# Minibinder substitutions against a bacterial DUF985 protein

The target was a DUF985 domain-containing protein from bacteria.

Target sequence: MTAQEIIQHLQLLPHPEGGYYRETYRATDTLTTAEGNTRSVSTAIYYLLENEDKSHFHRIKSDELWFFHQGQALEIILLTPGQPTRLVLGSNFSSGELPQAVVPANTWFAAHLPHRAGFALVSCTVAPGFDFADFELAERAALLAEFPQEAELVEQFT

Starting binder sequence: QTRADKLYERIAGVLAKIRAISKKGEKSPADRERRLELFKEFQRLVKEGVKTGDWSEVEKRLQ

The predicted pose of the binder on its target:
């Protein structure tokens, strides 16, 4: 099955940050965040990257869990203090790939296919649920100022 | 027409442009760059709505 066939079958839309997605679940129950905002208890999406597609550096105010379904290995890069953390989603345990990863709240992260070919299909869950009001796309200059030792990485994903 | 109505129309318009690029397929670096520019505009409009208090109503209508 090709990436285009999956995109059509799952009715995926282009994600503003990069790649393709569709929200499949939004809990009807809500909660109030510490900031006073109302959010769904939980949301979930399908997410697909293909070939040289990128999810550019961004962050949200909730933890985001990623679940690998099929395709090529997908790398998530977290800008953490000291050195970046790289999490490889995939099914090849002997290569250090895992089918599940957690992106902690308020952490700058990006995603791509290290092989720059094929596709990866995953699900992402967000709890408290996703809202674009919490979504922050990194500005290159600001991110370079915060992580000056990571200029190449920041430039690659901004 | 309310302030929220105007914001909804602006955001819906930006999302429609993003969808149009996807429908014809992103065939070039220029197409990818245009989508990123549209996403930055979308984010600016969302931040505007949060600041004015209109985003919650607009978000529900986009669902």
């Amino acid at each position: 099955m090709t990436a285009q066939e999956i995109i059509q079958h799952l009715q995926l839309l282009p994600h503003p940050e990069g790649g393709y997605y569709r929200e499949t679940y939004r809990a009807t129950d809500t909660l109030t965040t510490a900031e006073g905002n109302t959010r769904s208890v939980s949301t979930a999406i399908y997410y697909l990257l293909e070939n040289e597609d990128k999810s550019h550096f961004h962050r949200i105010k909730s933890d985001e869990l990623w679940f690998f379904h099929q395709g090529q290995a997908l790398e998530i890069i977290l800008l953490t203090p000291g050195q970046p953390t790289r999490l490889v989603l995939g099914s090849n345990f002997s290569s250090g790939e895992l089918p599940q990863a957690v992106v902690p709240a308020n952490t700058w992260f990006a995603a791509h296919l290290p092989h720059r070919a094929g596709f990866a299909l995953v699900s992402c869950t967000v709890a408290p649920g996703f809202d674009f009001a919490d979504f922050e796309l990194a500005e290159r200059a600001a991110l370079l100022a915060e992580f000056p030792q990571e200029a190449e990485l920041v430039e690659q994903f901004t | 027409q309310t302030r929220a109505d105007k914001l909804y129309e602006r955001i819906a318009g930006v999302l429609a442009k993003i969808r149009a690029i996807s429908k014809k397929g992103e065939k070039s670096p220029a197409d990818r760059e245009r989508r990123l520019e549209l996403f930055k505009e979308f984010q600016r409009l969302v931040k505007e709505g949060v600041k004015t208090g209109d985003w919650s109503e607009v978000e529900k209508r986009l669902q």

All structures and binding changes described here were predicted by computation, not observed in experiments.

## 1. F39Y

The starting design served as the first reference. Its F39, on helix 2, lay against target P16, E17, F135 and L137, and F39Y added a hydroxyl to that ring. The calculation disfavored the candidate, and it was dropped. No reliable binding pose emerged, so a cost for burying the hydroxyl was only a possible explanation.

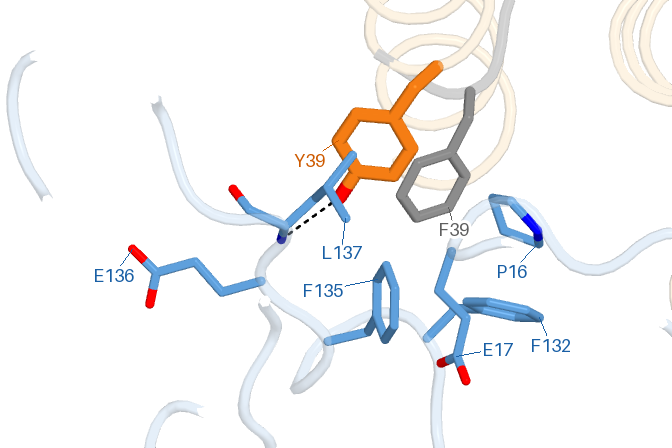
F39Y, with the old side chain in gray, the new one in orange, and target P16, E17, F132, F135, E136 and L137 in blue. These views use one predicted model apiece and draw its polar contacts as dashes; the text counts only contacts that most of the models share.

## 2. V46M

V46M put a longer, flexible side chain in place of a helix 2 valine that touched target F132. It was predicted to be deleterious, and V46 stayed. The candidate could not be placed on the target with confidence, leaving no contacts to explain the result.

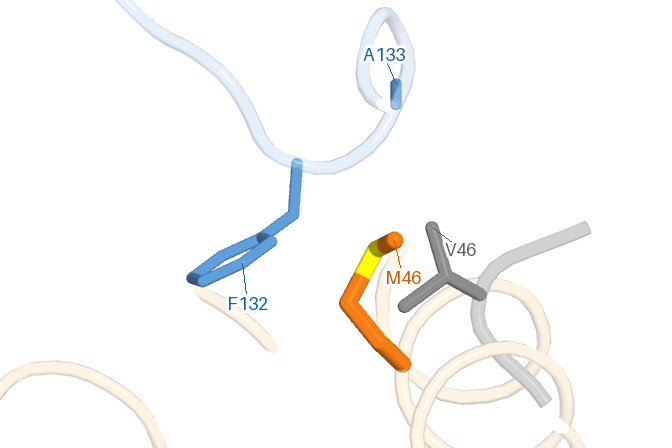
V46M beside target F132 and A133.

## 3. F42Y

Binder F42, also on helix 2 and in contact with target F132, became tyrosine. The substitution was disfavored and set aside. Its bound arrangement was uncertain, although a polar hydroxyl may have been a poor match for this hydrophobic contact.

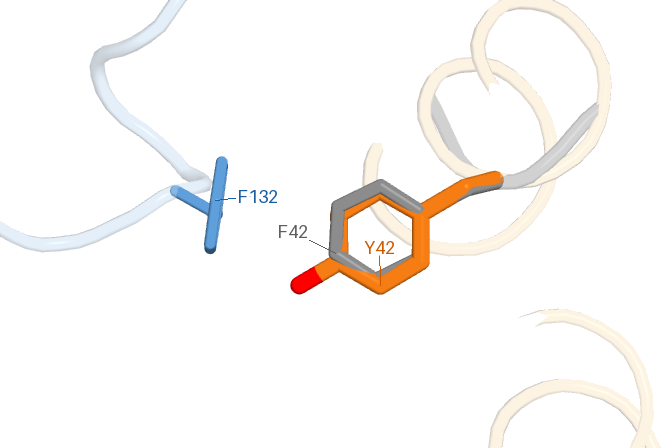
F42Y laid onto the reference pose, with target F132.

## 4. W55L

On binder helix 3, W55 hydrogen-bonded to target D131 and rested against target F132. Replacing it with leucine was predicted to be damaging, so the reference stood. The model gave no dependable pose. Leucine lacks both the indole NH and the broad aromatic face, and either loss could have mattered.

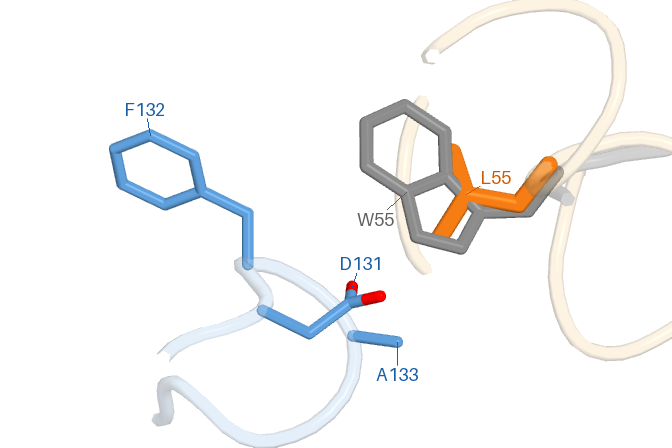
W55L superimposed on the reference pose, with target D131, F132 and A133.

## 5. E59W

E59W replaced a helix 3 glutamate whose negative charge sat close to that of target D131. The calculation strongly favored this candidate, which became the reference.

W59 lay against target F130, D131 and F132 and hydrogen-bonded to D131, while binder Q63 gained a contact with target R26. The substitution probably both relieved charge repulsion and covered an aromatic patch with a ring able to donate a hydrogen bond. The share due to each effect could not be separated.

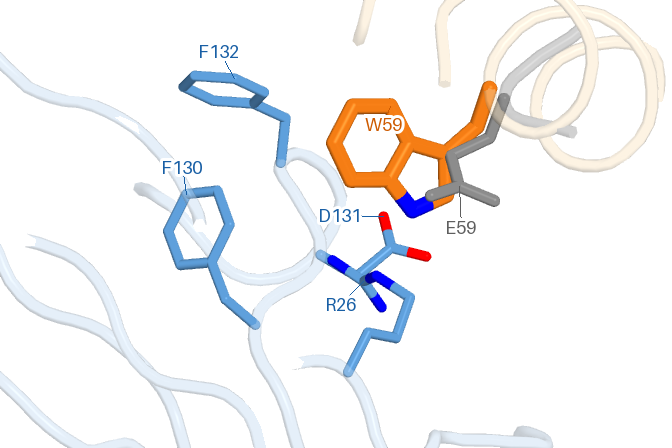
E59W with target R26, F130, D131 and F132.

## 6. R32Y

Binder R32, on helix 2, only grazed target D53 and was changed to tyrosine. R32Y was predicted to be beneficial and joined E59W in the reference.

Y32 settled against target E52 and D53. Elsewhere, binder L15 met target P16, binder K23 met target P14, and the backbone of binder S22 hydrogen-bonded to target Y20, while binder Q63 left target R26. The rigid ring may have offered a better packing surface than the mobile arginine, helping helix 1 to seat as well.

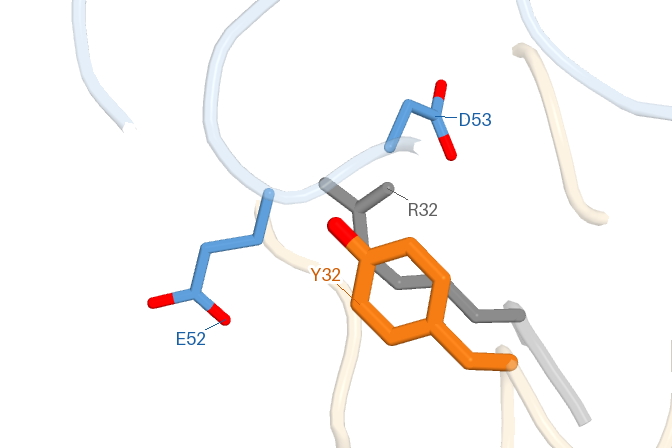
R32Y next to target E52 and D53.

## 7. E26N

E26N removed the charge from a binder loop residue that had no persistent contact with the target. The predicted effect was neutral, and the reference kept E26. N26 made no lasting contact either, consistent with a position that contributed little to the interface.

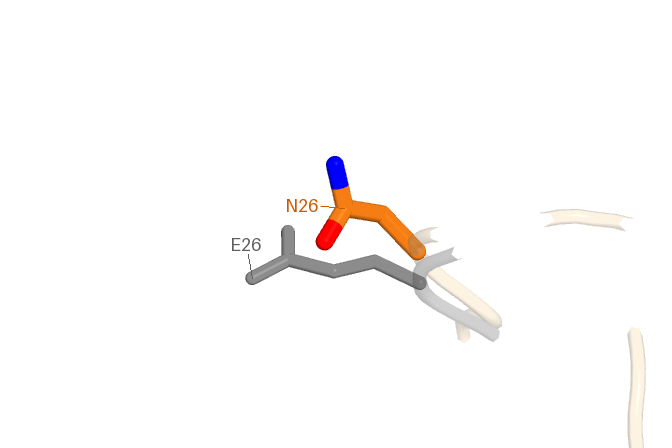
E26N, with no target residue near enough to be drawn.

## 8. R35N

R35, on binder helix 2, formed a salt bridge with target D53. Exchanging it for the shorter, uncharged asparagine was disfavored by the calculation, and R35 was retained.

N35 only brushed target P16, E17 and G18. Target D53 instead took a salt bridge from binder K27 and a hydrogen bond from binder Y32. Binder S22 traded its backbone hydrogen bond to target Y20 for a packing contact, and binder K23 lost target P14. The new partners for D53 apparently did not make up for these losses.

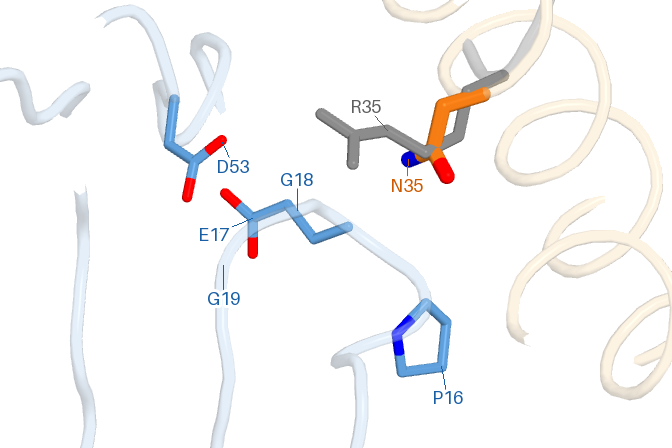
R35N with target P16, E17, G18, G19 and D53.

## 9. F42V

F42V replaced the helix 2 ring that touched target F132 with a small, branched side chain. The candidate was predicted to be deleterious and was not kept. V42 still reached F132, but binder K23 lost contact with target P14. Valine probably could not reproduce the fit between aromatic rings, and its lower helix propensity may have added to the cost.

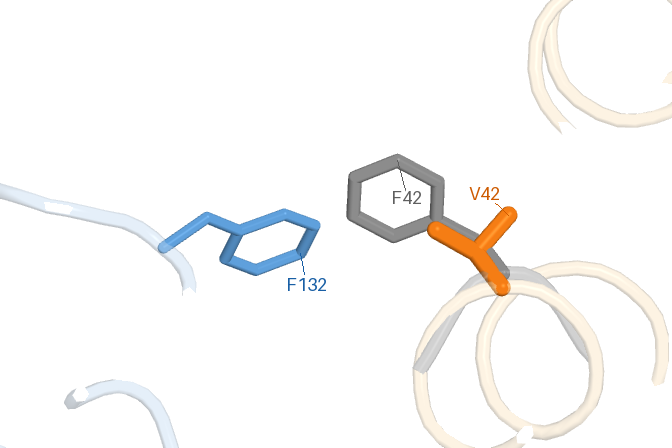
F42V beside target F132.

## 10. R19A

On binder helix 1, R19 lay against target P14, and R19A trimmed it to a methyl group. This was predicted to be advantageous, making R19A/R32Y/E59W the reference.

A19 kept the P14 contact. Binder R35 gained packing with target G18 and binder Q43 with target L137, while binder Y32 lost target D53. A small, helix-favoring residue seemed sufficient against the proline, and removing the long charged chain may have let other residues fit more closely.

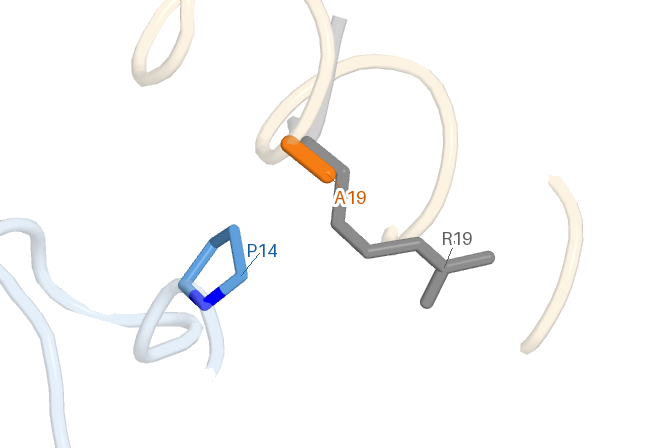
R19A next to target P14.

## 11. F42R

In the current reference, binder F42 touched target P16 as well as F132. Its replacement by arginine was strongly disfavored, leaving the reference unchanged. R42 held on to F132 but not P16. A flexible, charged side chain was probably ill suited to the nonpolar space between these rings.

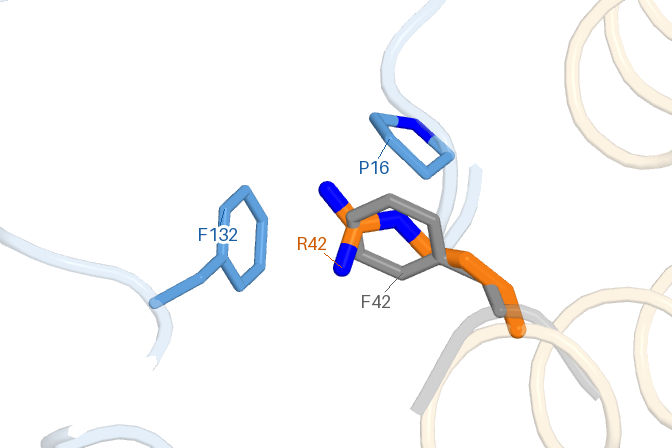
F42R with target P16 and F132.

## 12. K23E

K23E reversed the charge of a helix 1 residue that rested on target P14. It was predicted to be tolerated, with no clear gain, and was not carried forward. E23 made the same contact, suggesting that the packing relied on the aliphatic stretch common to both side chains more than on charge.

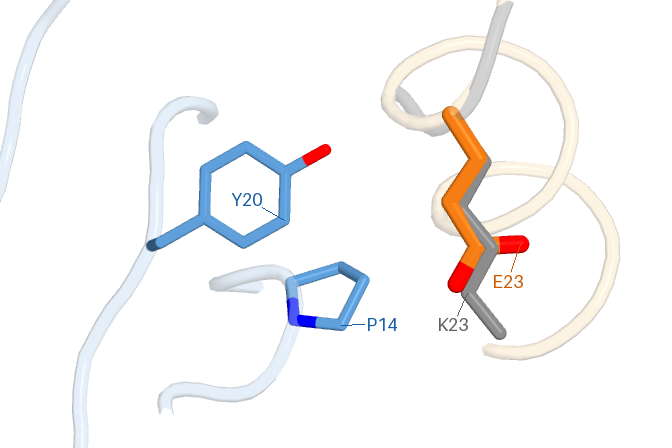
K23E near target P14 and Y20.

## 13. S22T

Binder S22, on helix 1, hydrogen-bonded through its backbone to target Y20, and S22T added a methyl branch to its side chain. The calculation disfavored this by a wide margin, so serine stayed.

The binder shifted on the target, and T22 hydrogen-bonded to the backbone of target P16 instead. Binder K23 moved from target P14 to pack and hydrogen-bond with Y20, and binder K27 hydrogen-bonded to target H56. Binder Y32 and R35 lost their packing with target E52 and G18, respectively. The branch probably did not fit the earlier pose, and the new hydrogen bonds appeared not to repay the displacement.

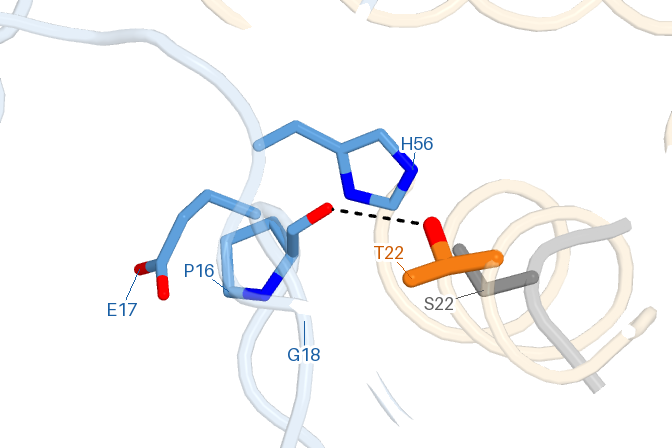
S22T, with the reference binder laid onto the new pose, near target P16, E17, G18 and H56.

## 14. F39Y

F39Y was evaluated again, now in the R19A/R32Y/E59W reference, where binder F39 still contacted target P16, E17, F135 and L137. It was predicted to be deleterious and was discarded. This time a pose was available, and Y39 touched the same residues, so the contacts did not explain the result. The hydroxyl may have lost access to water without finding a hydrogen-bond partner.

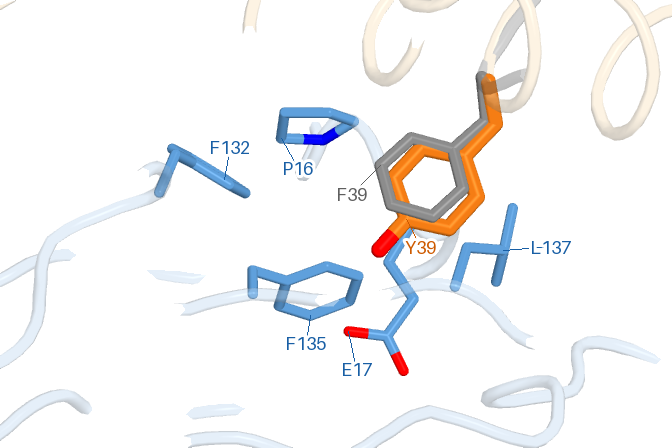
F39Y among target P16, E17, F132, F135 and L137.

## 15. F39R

F39R placed arginine where the same binder ring spanned target P16, E17, F135 and L137. The substitution was predicted to be severely damaging, and F39 remained.

R39 touched P16 and E17 and hydrogen-bonded to their backbones and to target H56, but no longer reached F135 or L137. Binder Q43 exchanged packing with target F135 for E136 and hydrogen-bonded to the L137 backbone. Binder Y32 also lost target E52, and binder R35 lost target G18. Added polar contacts were apparently a poor trade for hydrophobic packing at this site.

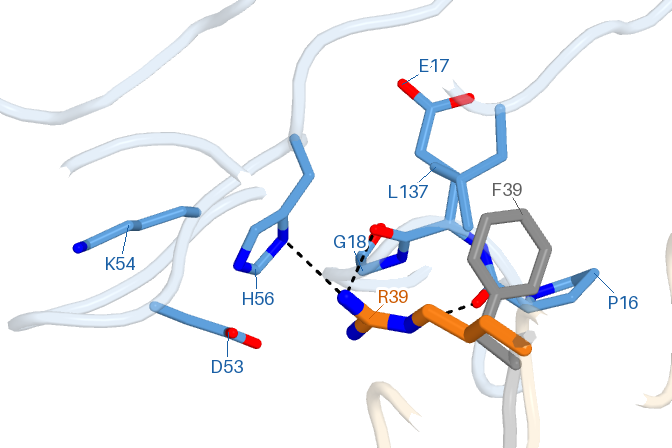
F39R with target P16, E17, G18, D53, K54, H56 and L137.

## 16. F42L

F42L substituted an aliphatic side chain for the binder ring between target P16 and F132. The calculation strongly disfavored the candidate, and it was not adopted.

L42 still touched both residues. Binder Y32 moved from target E52 to D53, and binder F39 and Q63 gained target F132 and R26, respectively. Binder R35 lost target G18, and binder Q43 lost target L137. The local contacts did not account for so large a penalty. Taken with the tyrosine, valine and arginine candidates, the result suggested a need for the flat, wholly nonpolar ring of phenylalanine.

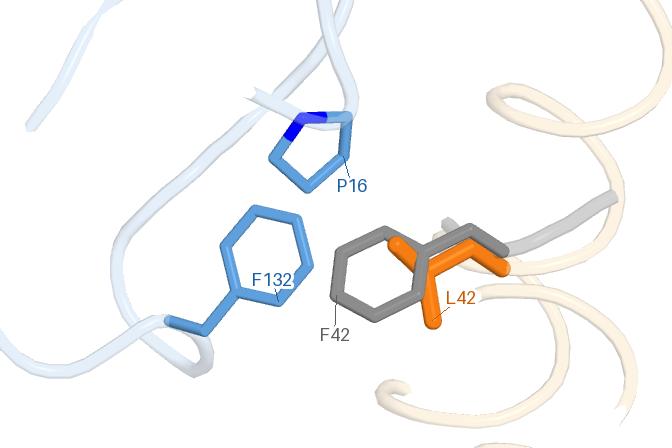
F42L beside target P16 and F132.

## Final design and target preferences

The best design of the series was R19A/R32Y/E59W. It was strongly favored over the start by the calculation, and its interface was predicted with confidence.

Final binder sequence: QTRADKLYERIAGVLAKIAAISKKGEKSPADYERRLELFKEFQRLVKEGVKTGDWSEVWKRLQ

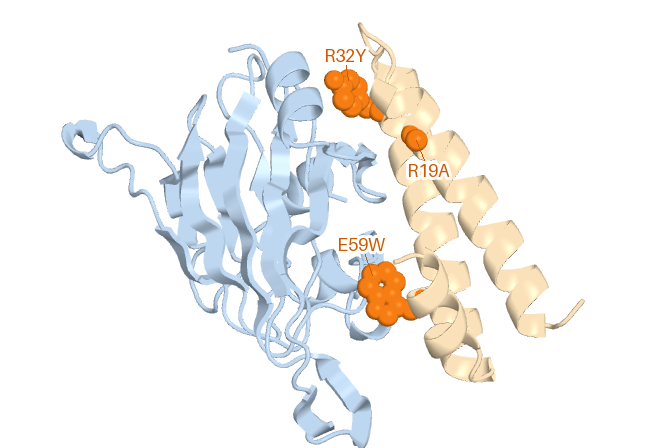
The final complex, with the target in pale blue, the binder in pale orange and the substituted side chains A19, Y32 and W59 as orange spheres.

The predictions favored an aromatic core on binder helix 2, with F39 against target P16, E17, F135 and L137, and F42 against target P16 and F132. Phenylalanine was preferred to every alternative tried at either position. Binder Q43, V46 and V50 extended this surface, and valine was preferred to methionine at position 46. On helix 3, the calculation favored tryptophan at positions 55 and 59, each combining packing against target F132 with a hydrogen bond to target D131.

Around this core, the preferred binder residues were tyrosine at 32 against target E52, arginine at 35 paired with target D53, and small side chains on helix 1: alanine at 19 by target P14 and serine at 22 by target Y20. Binder positions 23 and 26 each tolerated the one substitution tried.

The predictions argued against a negative charge beside target D131, branching at binder position 22, loss of the arginine at 35, and polar or non-aromatic replacements for the core phenylalanines. New hydrogen bonds did not improve predicted binding when they came at the expense of established packing.